# Nanobody mutants against Brevundimonas lipid A 3-O-deacylase

The target was lipid A 3-O-deacylase from Brevundimonas: MQTRRDSRRVPSAAAIGCLAALGFAGEVRSQEDTREIRVAVMQHDVLHPGSDDREGGANLEMALLSRPITVLDAVGRPRAYISGSLNSDGDTNFASVGLSWRRAVSDRVSGEFQFGYAVHDGVLDTDDPVEARSRLLLGSRDLFRSALGLNWEVSRDVSIGVQWVHLSHGQVLGDGRNQGIDTAGLVMTYRFR

The starting nanobody, numbered sequentially along its chain: QVQLQESGGGLVQAGGSLRVSCAASGRTSSISIMAWFRQAPGKEREFLAAMPVSGVALYGDSVRGRFTISRDYAKNSVDLQLDGLRPEDTAVYYCAAVTLRRIGGLLGPDIYWGQGTQVTVSS

All structures and effects here are computed predictions, with no experimental confirmation.

## CDR3 and its neighbouring loops

The first mutant, I103S in the binder's CDR3, sharply decreased predicted affinity. I103 had no consistent target contact, yet with serine the binding pose became uncertain. The contacts did not explain this, and the starting design remained the incumbent.

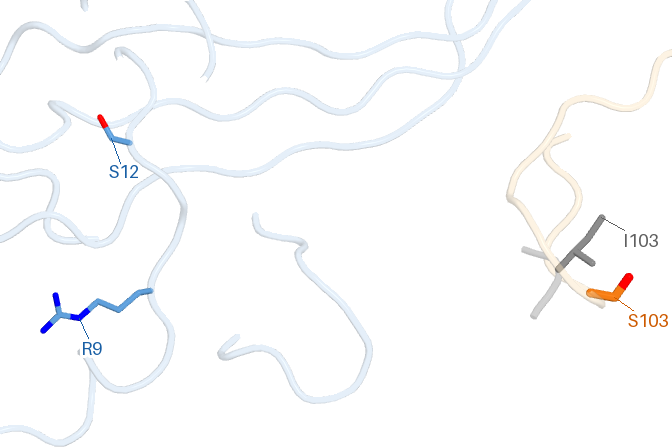
I103S near target R9 and S12, with the old side chain gray, the new one orange and target residues blue. Throughout, dashed lines are the polar contacts of just the one model drawn; the text goes by what most predictions agree on, which may be fewer bonds.

Pairing S32G in CDR1 with L100D in CDR3 also brought a large decrease in predicted affinity. S32 had grazed target V41 and L186, while L100 had packed against target G185 and L186. No reliable pose emerged. Burying aspartate's charge on a nonpolar patch could be costly, though neither swap was isolated.

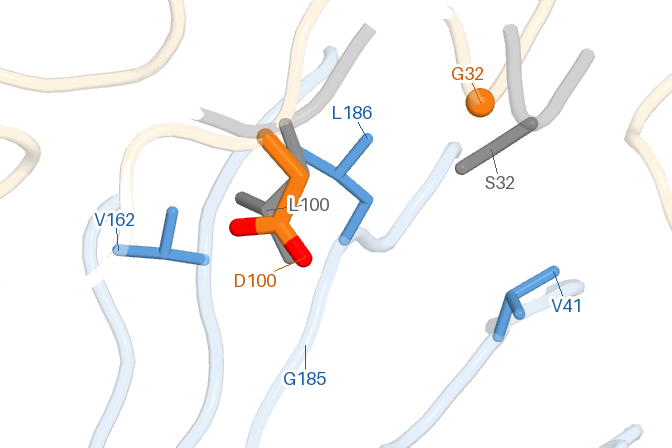
L100D and S32G with target V41, V162, G185 and L186.

With Y59W in CDR2 and L107I in CDR3, predicted affinity decreased steeply. Y59 had brushed target Y190, and L107 had rested on target A184. Both swaps kept the general chemistry but changed the shape, and either may have left the model unable to place the binder.

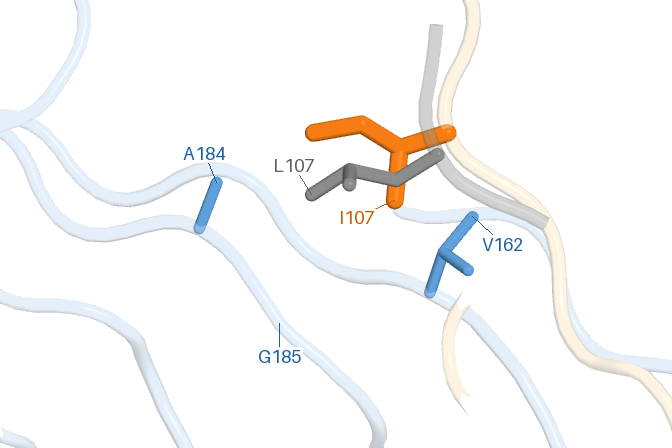
L107I with target V162, A184 and G185.

## CDR2 and CDR3 on the target's strands

A50V in CDR2, with R102Y and Y112V in CDR3, decreased predicted affinity greatly and left the pose unresolved. A50 had sat against target M188, R102 had skimmed target Q43, and Y112 had no stable partner. Valine may have crowded a space suited to alanine, but the other swaps could also have been responsible.

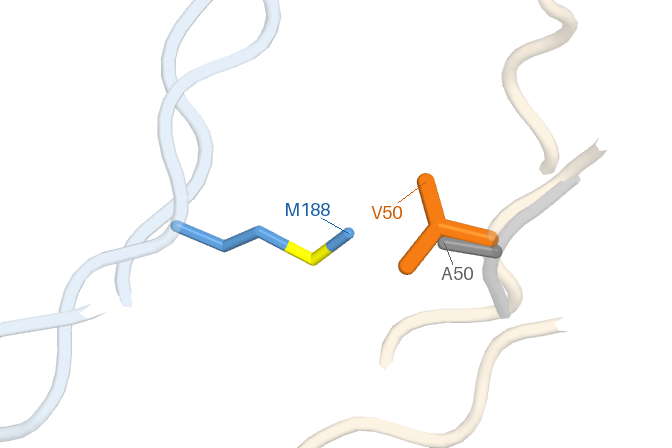
A50V overlaid on the incumbent's pose, beside target M188.

Next came V53T and S54F in CDR2 with I111E in CDR3, and a large decrease in predicted affinity. The original residues had packed on target V41, L60 and I160, respectively. The mutant had no dependable pose. Threonine and glutamate brought polarity to hydrophobic partners, a possible cause that this combination could not establish.

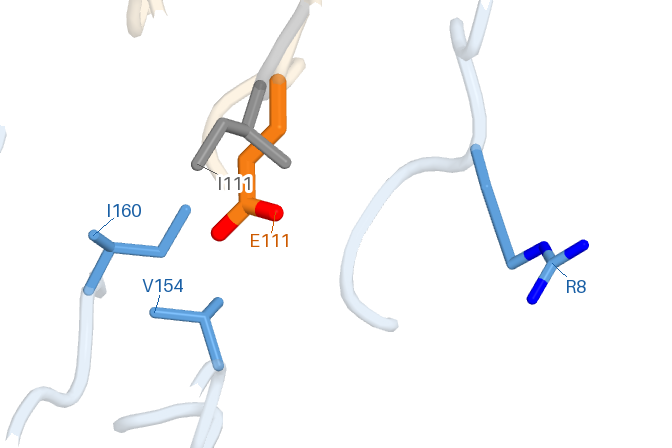
I111E overlaid on the incumbent's pose, with target R8, V154 and I160.

V98G in CDR3 increased predicted affinity. Valine had packed on target I160 and L186, which glycine only grazed. Elsewhere, binder L58 gained target M188, binder L100 gained target V162, and framework W113 gained target V154, while binder I33 lost target M188. The benefit may have come from the interface resettling, rather than from any contact made by glycine. This mutant became the incumbent.

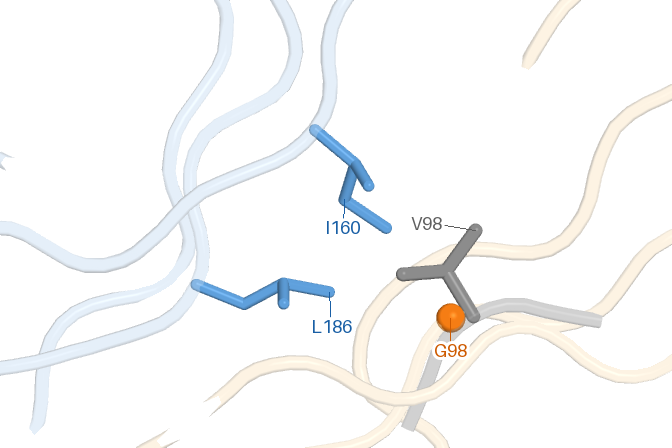
V98G with target I160 and L186.

Predicted affinity decreased heavily with L100W and G105K, both in CDR3. L100 had lain against target V162, G185 and L186, whereas G105 had no lasting contact. The binder could no longer be placed reliably. Like aspartate earlier, tryptophan may have been a poor substitute for leucine's fit, though lysine could also have disturbed the loop.

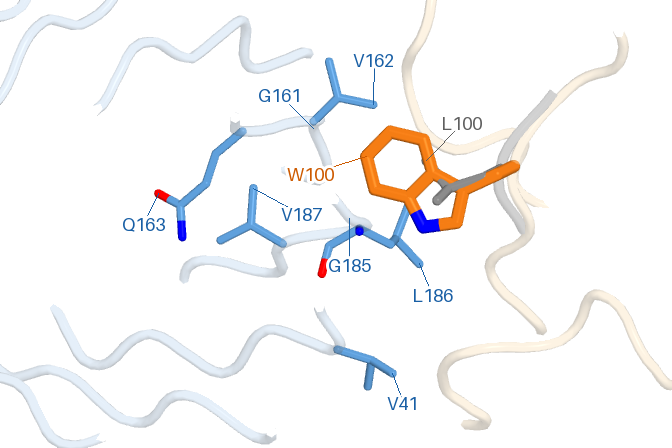
L100W overlaid on the incumbent's pose, with target residues including V162, G185 and L186.

Combining P52S in CDR2 with G108A and P109I in CDR3 caused a large decrease in predicted affinity. P52 had packed on target V39 and L60, P109 on target W152, I160 and G161, and G108 had lightly met target V162. Proline restricts a backbone and glycine frees it, so altered loop shapes might explain why no clear pose formed.

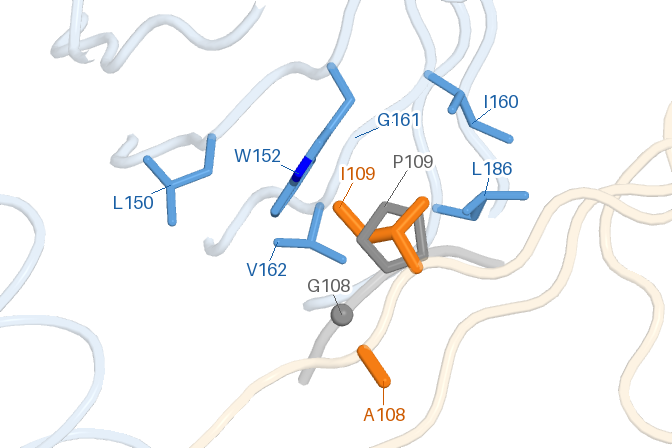
P109I and G108A overlaid on the incumbent's pose, with target residues including W152, I160, G161 and V162.

The conservative swaps S32T, Y59F and L107V decreased predicted affinity sharply, leaving the pose in doubt. In the incumbent, S32 packed on target V41 and L186, Y59 brushed target Y190, and L107 brushed target V162 and A184. Threonine and valine both branch next to the backbone, which may have mattered, but the contacts identified no culprit.

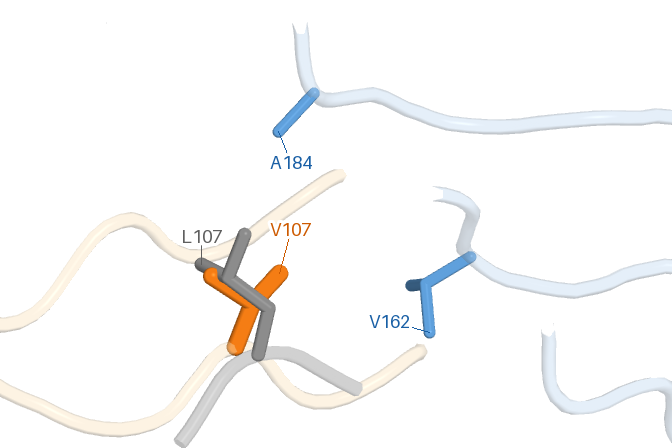
L107V overlaid on the incumbent's pose, with target V162 and A184.

## The loops around target V41, L60 and L186

S32G together with V56P in CDR2 increased predicted affinity. Glycine loosened the contact with target V41 and L186, while proline kept valine's light touch on target L60 and added one on M62. Binder I33 regained target M188, and binder W113 lost target V154. A change in loop shape may have helped, though neither swap could be credited alone. Both entered the incumbent, which suggested that L100D had been the likelier liability in the earlier pair.

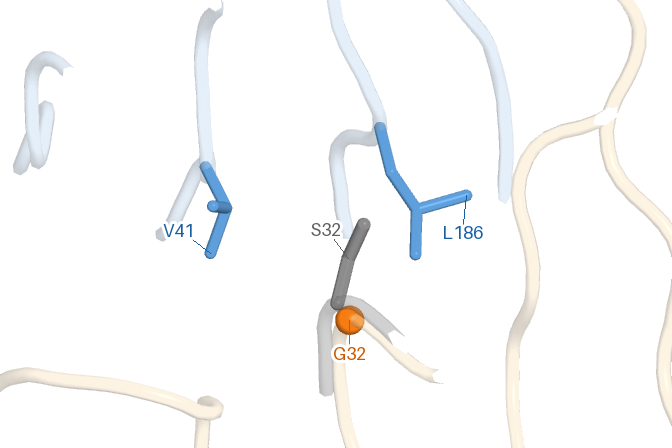
S32G with target V41 and L186.

L58F in CDR2 decreased predicted affinity. Leucine had packed on target I37 and M188, whereas phenylalanine kept I37 but traded M188 for V39. The flat ring apparently fitted this spot less well than leucine, despite being hydrophobic too, and L58 stayed.

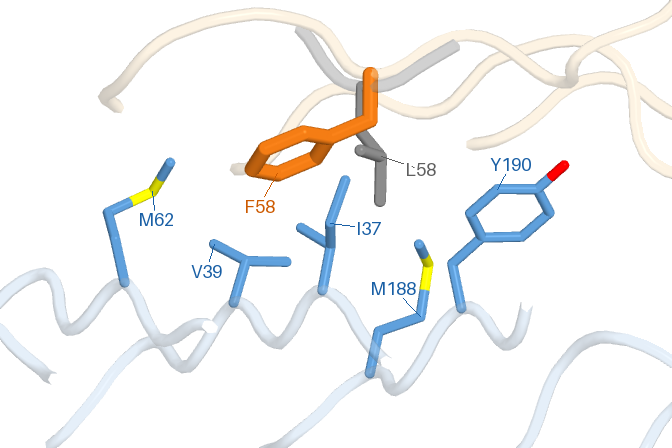
L58F with target residues including I37, V39 and M188.

The reversion G32S, joined by S54E and G108P, produced a large decrease in predicted affinity and no trustworthy pose. The replaced residues had made only glancing contacts: G32 with target V41 and L186, S54 with target L60, and G108 with target V162. Serine at 32 had been tolerated before, so a charge beside L60 or a stiffened CDR3 seemed the likelier cause.

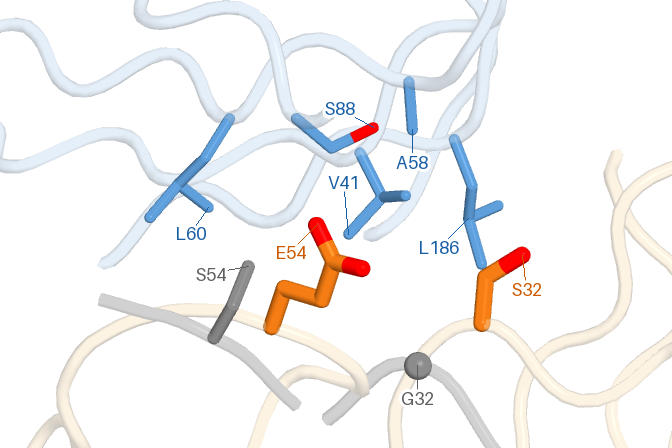
G32S and S54E with target residues including V41, L60 and L186.

T99K in CDR3 left predicted affinity essentially unchanged. Both threonine and lysine just grazed target L186, so the charge presumably stayed clear of the packed surface. The incumbent kept threonine.

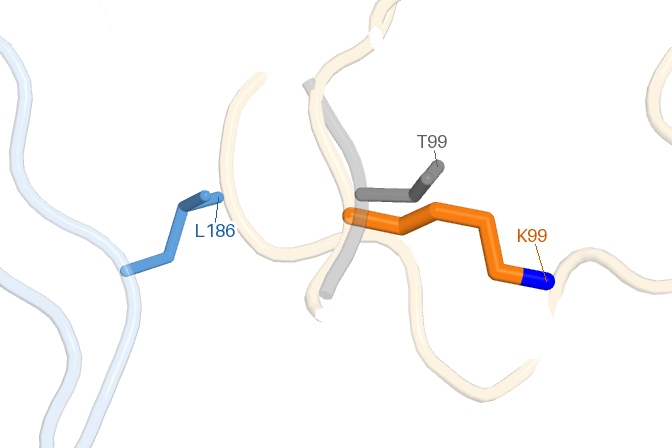
T99K beside target L186.

With V53L, S54F and G98I, predicted affinity increased. L53 kept valine's contact with target V41. F54 spread over target A58, N59, L60 and S88, where serine had only brushed L60. I98 packed on target I160, L186 and M188, well beyond glycine's reach. Binder P52, D61 and L100 also gained packing on target L60, F192 and L186, respectively.

Wider nonpolar coverage plausibly helped, but no swap was isolated, and glycine's earlier gain showed that bulk at 98 was no simple rule. S54F's earlier setback now seemed more likely due to its companions. All three swaps entered the incumbent.

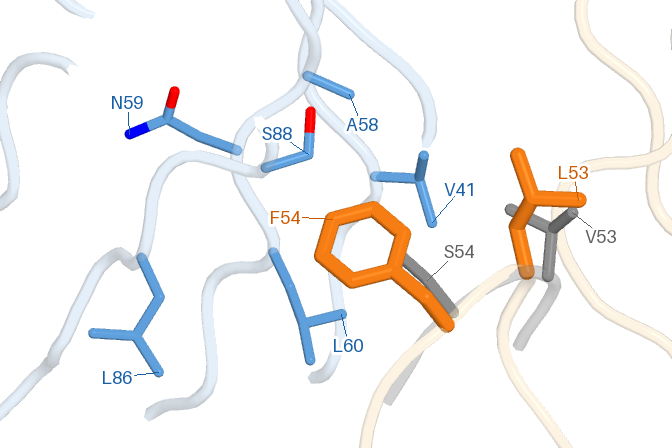
S54F and V53L with target V41, A58, N59, L60, L86 and S88.

I98E with L100F decreased predicted affinity steeply, and no firm pose remained. I98 had covered target I160, L186 and M188, and L100 had covered target G185 and L186. Glutamate would put a charge among hydrocarbon groups and phenylalanine might not fit leucine's place, so either could have been responsible.

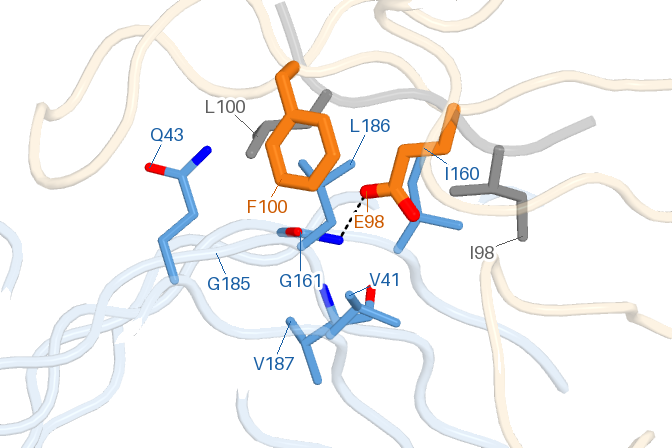
L100F and I98E with target residues including I160, G185 and L186.

G55T in CDR2 gave a large decrease in predicted affinity. Threonine packed on target L60, which glycine had only grazed, but binder F54 lost target N59 and binder D61 lost target F192. The loop may have needed glycine's backbone freedom to seat its neighbours, and the incumbent stood.

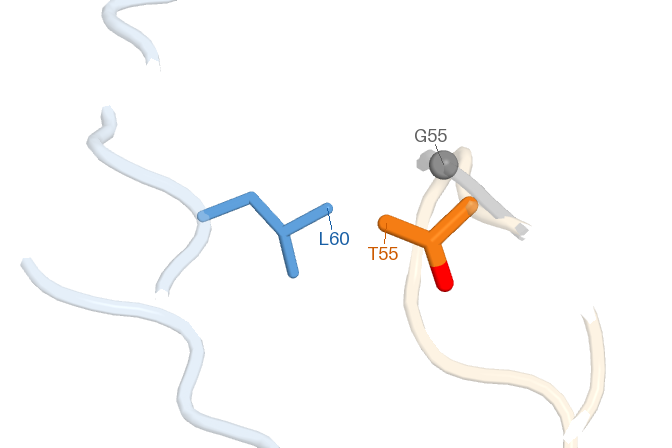
G55T beside target L60.

## The whole interface

The best design carried S32G, V53L, S54F, V56P and V98I. It had a confidently modelled interface and a large increase in predicted affinity over the start.

Its sequence was: QVQLQESGGGLVQAGGSLRVSCAASGRTSSIGIMAWFRQAPGKEREFLAAMPLFGPALYGDSVRGRFTISRDYAKNSVDLQLDGLRPEDTAVYYCAAITLRRIGGLLGPDIYWGQGTQVTVSS

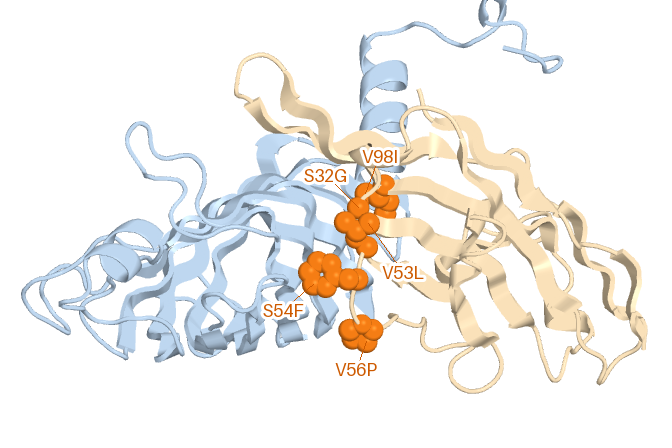
The final complex, with the target pale blue, the binder pale orange and side chains that differ from the start as orange spheres.

The predictions favored broad nonpolar coverage of the target's strands. Around target I160, L186 and M188, that meant aliphatic binder residues I33, A50, I98, L100 and I111, with L107 and P109 reaching target V162 and W152. In CDR2, they favored P52 on target V39, an aliphatic residue at 53 on target V41, an aromatic ring at 54 over target L60, and leucine at 58 on target I37.

The framework contacts were never varied. Binder F37 and F47 covered target V158, binder E44 formed a salt bridge with target R156, and binder D61 made a backbone hydrogen bond to target Y190.

Individually, the predictions disfavored phenylalanine at binder position 58, threonine at 55 and serine at 103. Evidence from combined swaps also argued, less firmly, against acidic residues at 54, 98, 100 and 111, aromatic rings at 100, and replacing P52, Y59, L107, G108 or P109.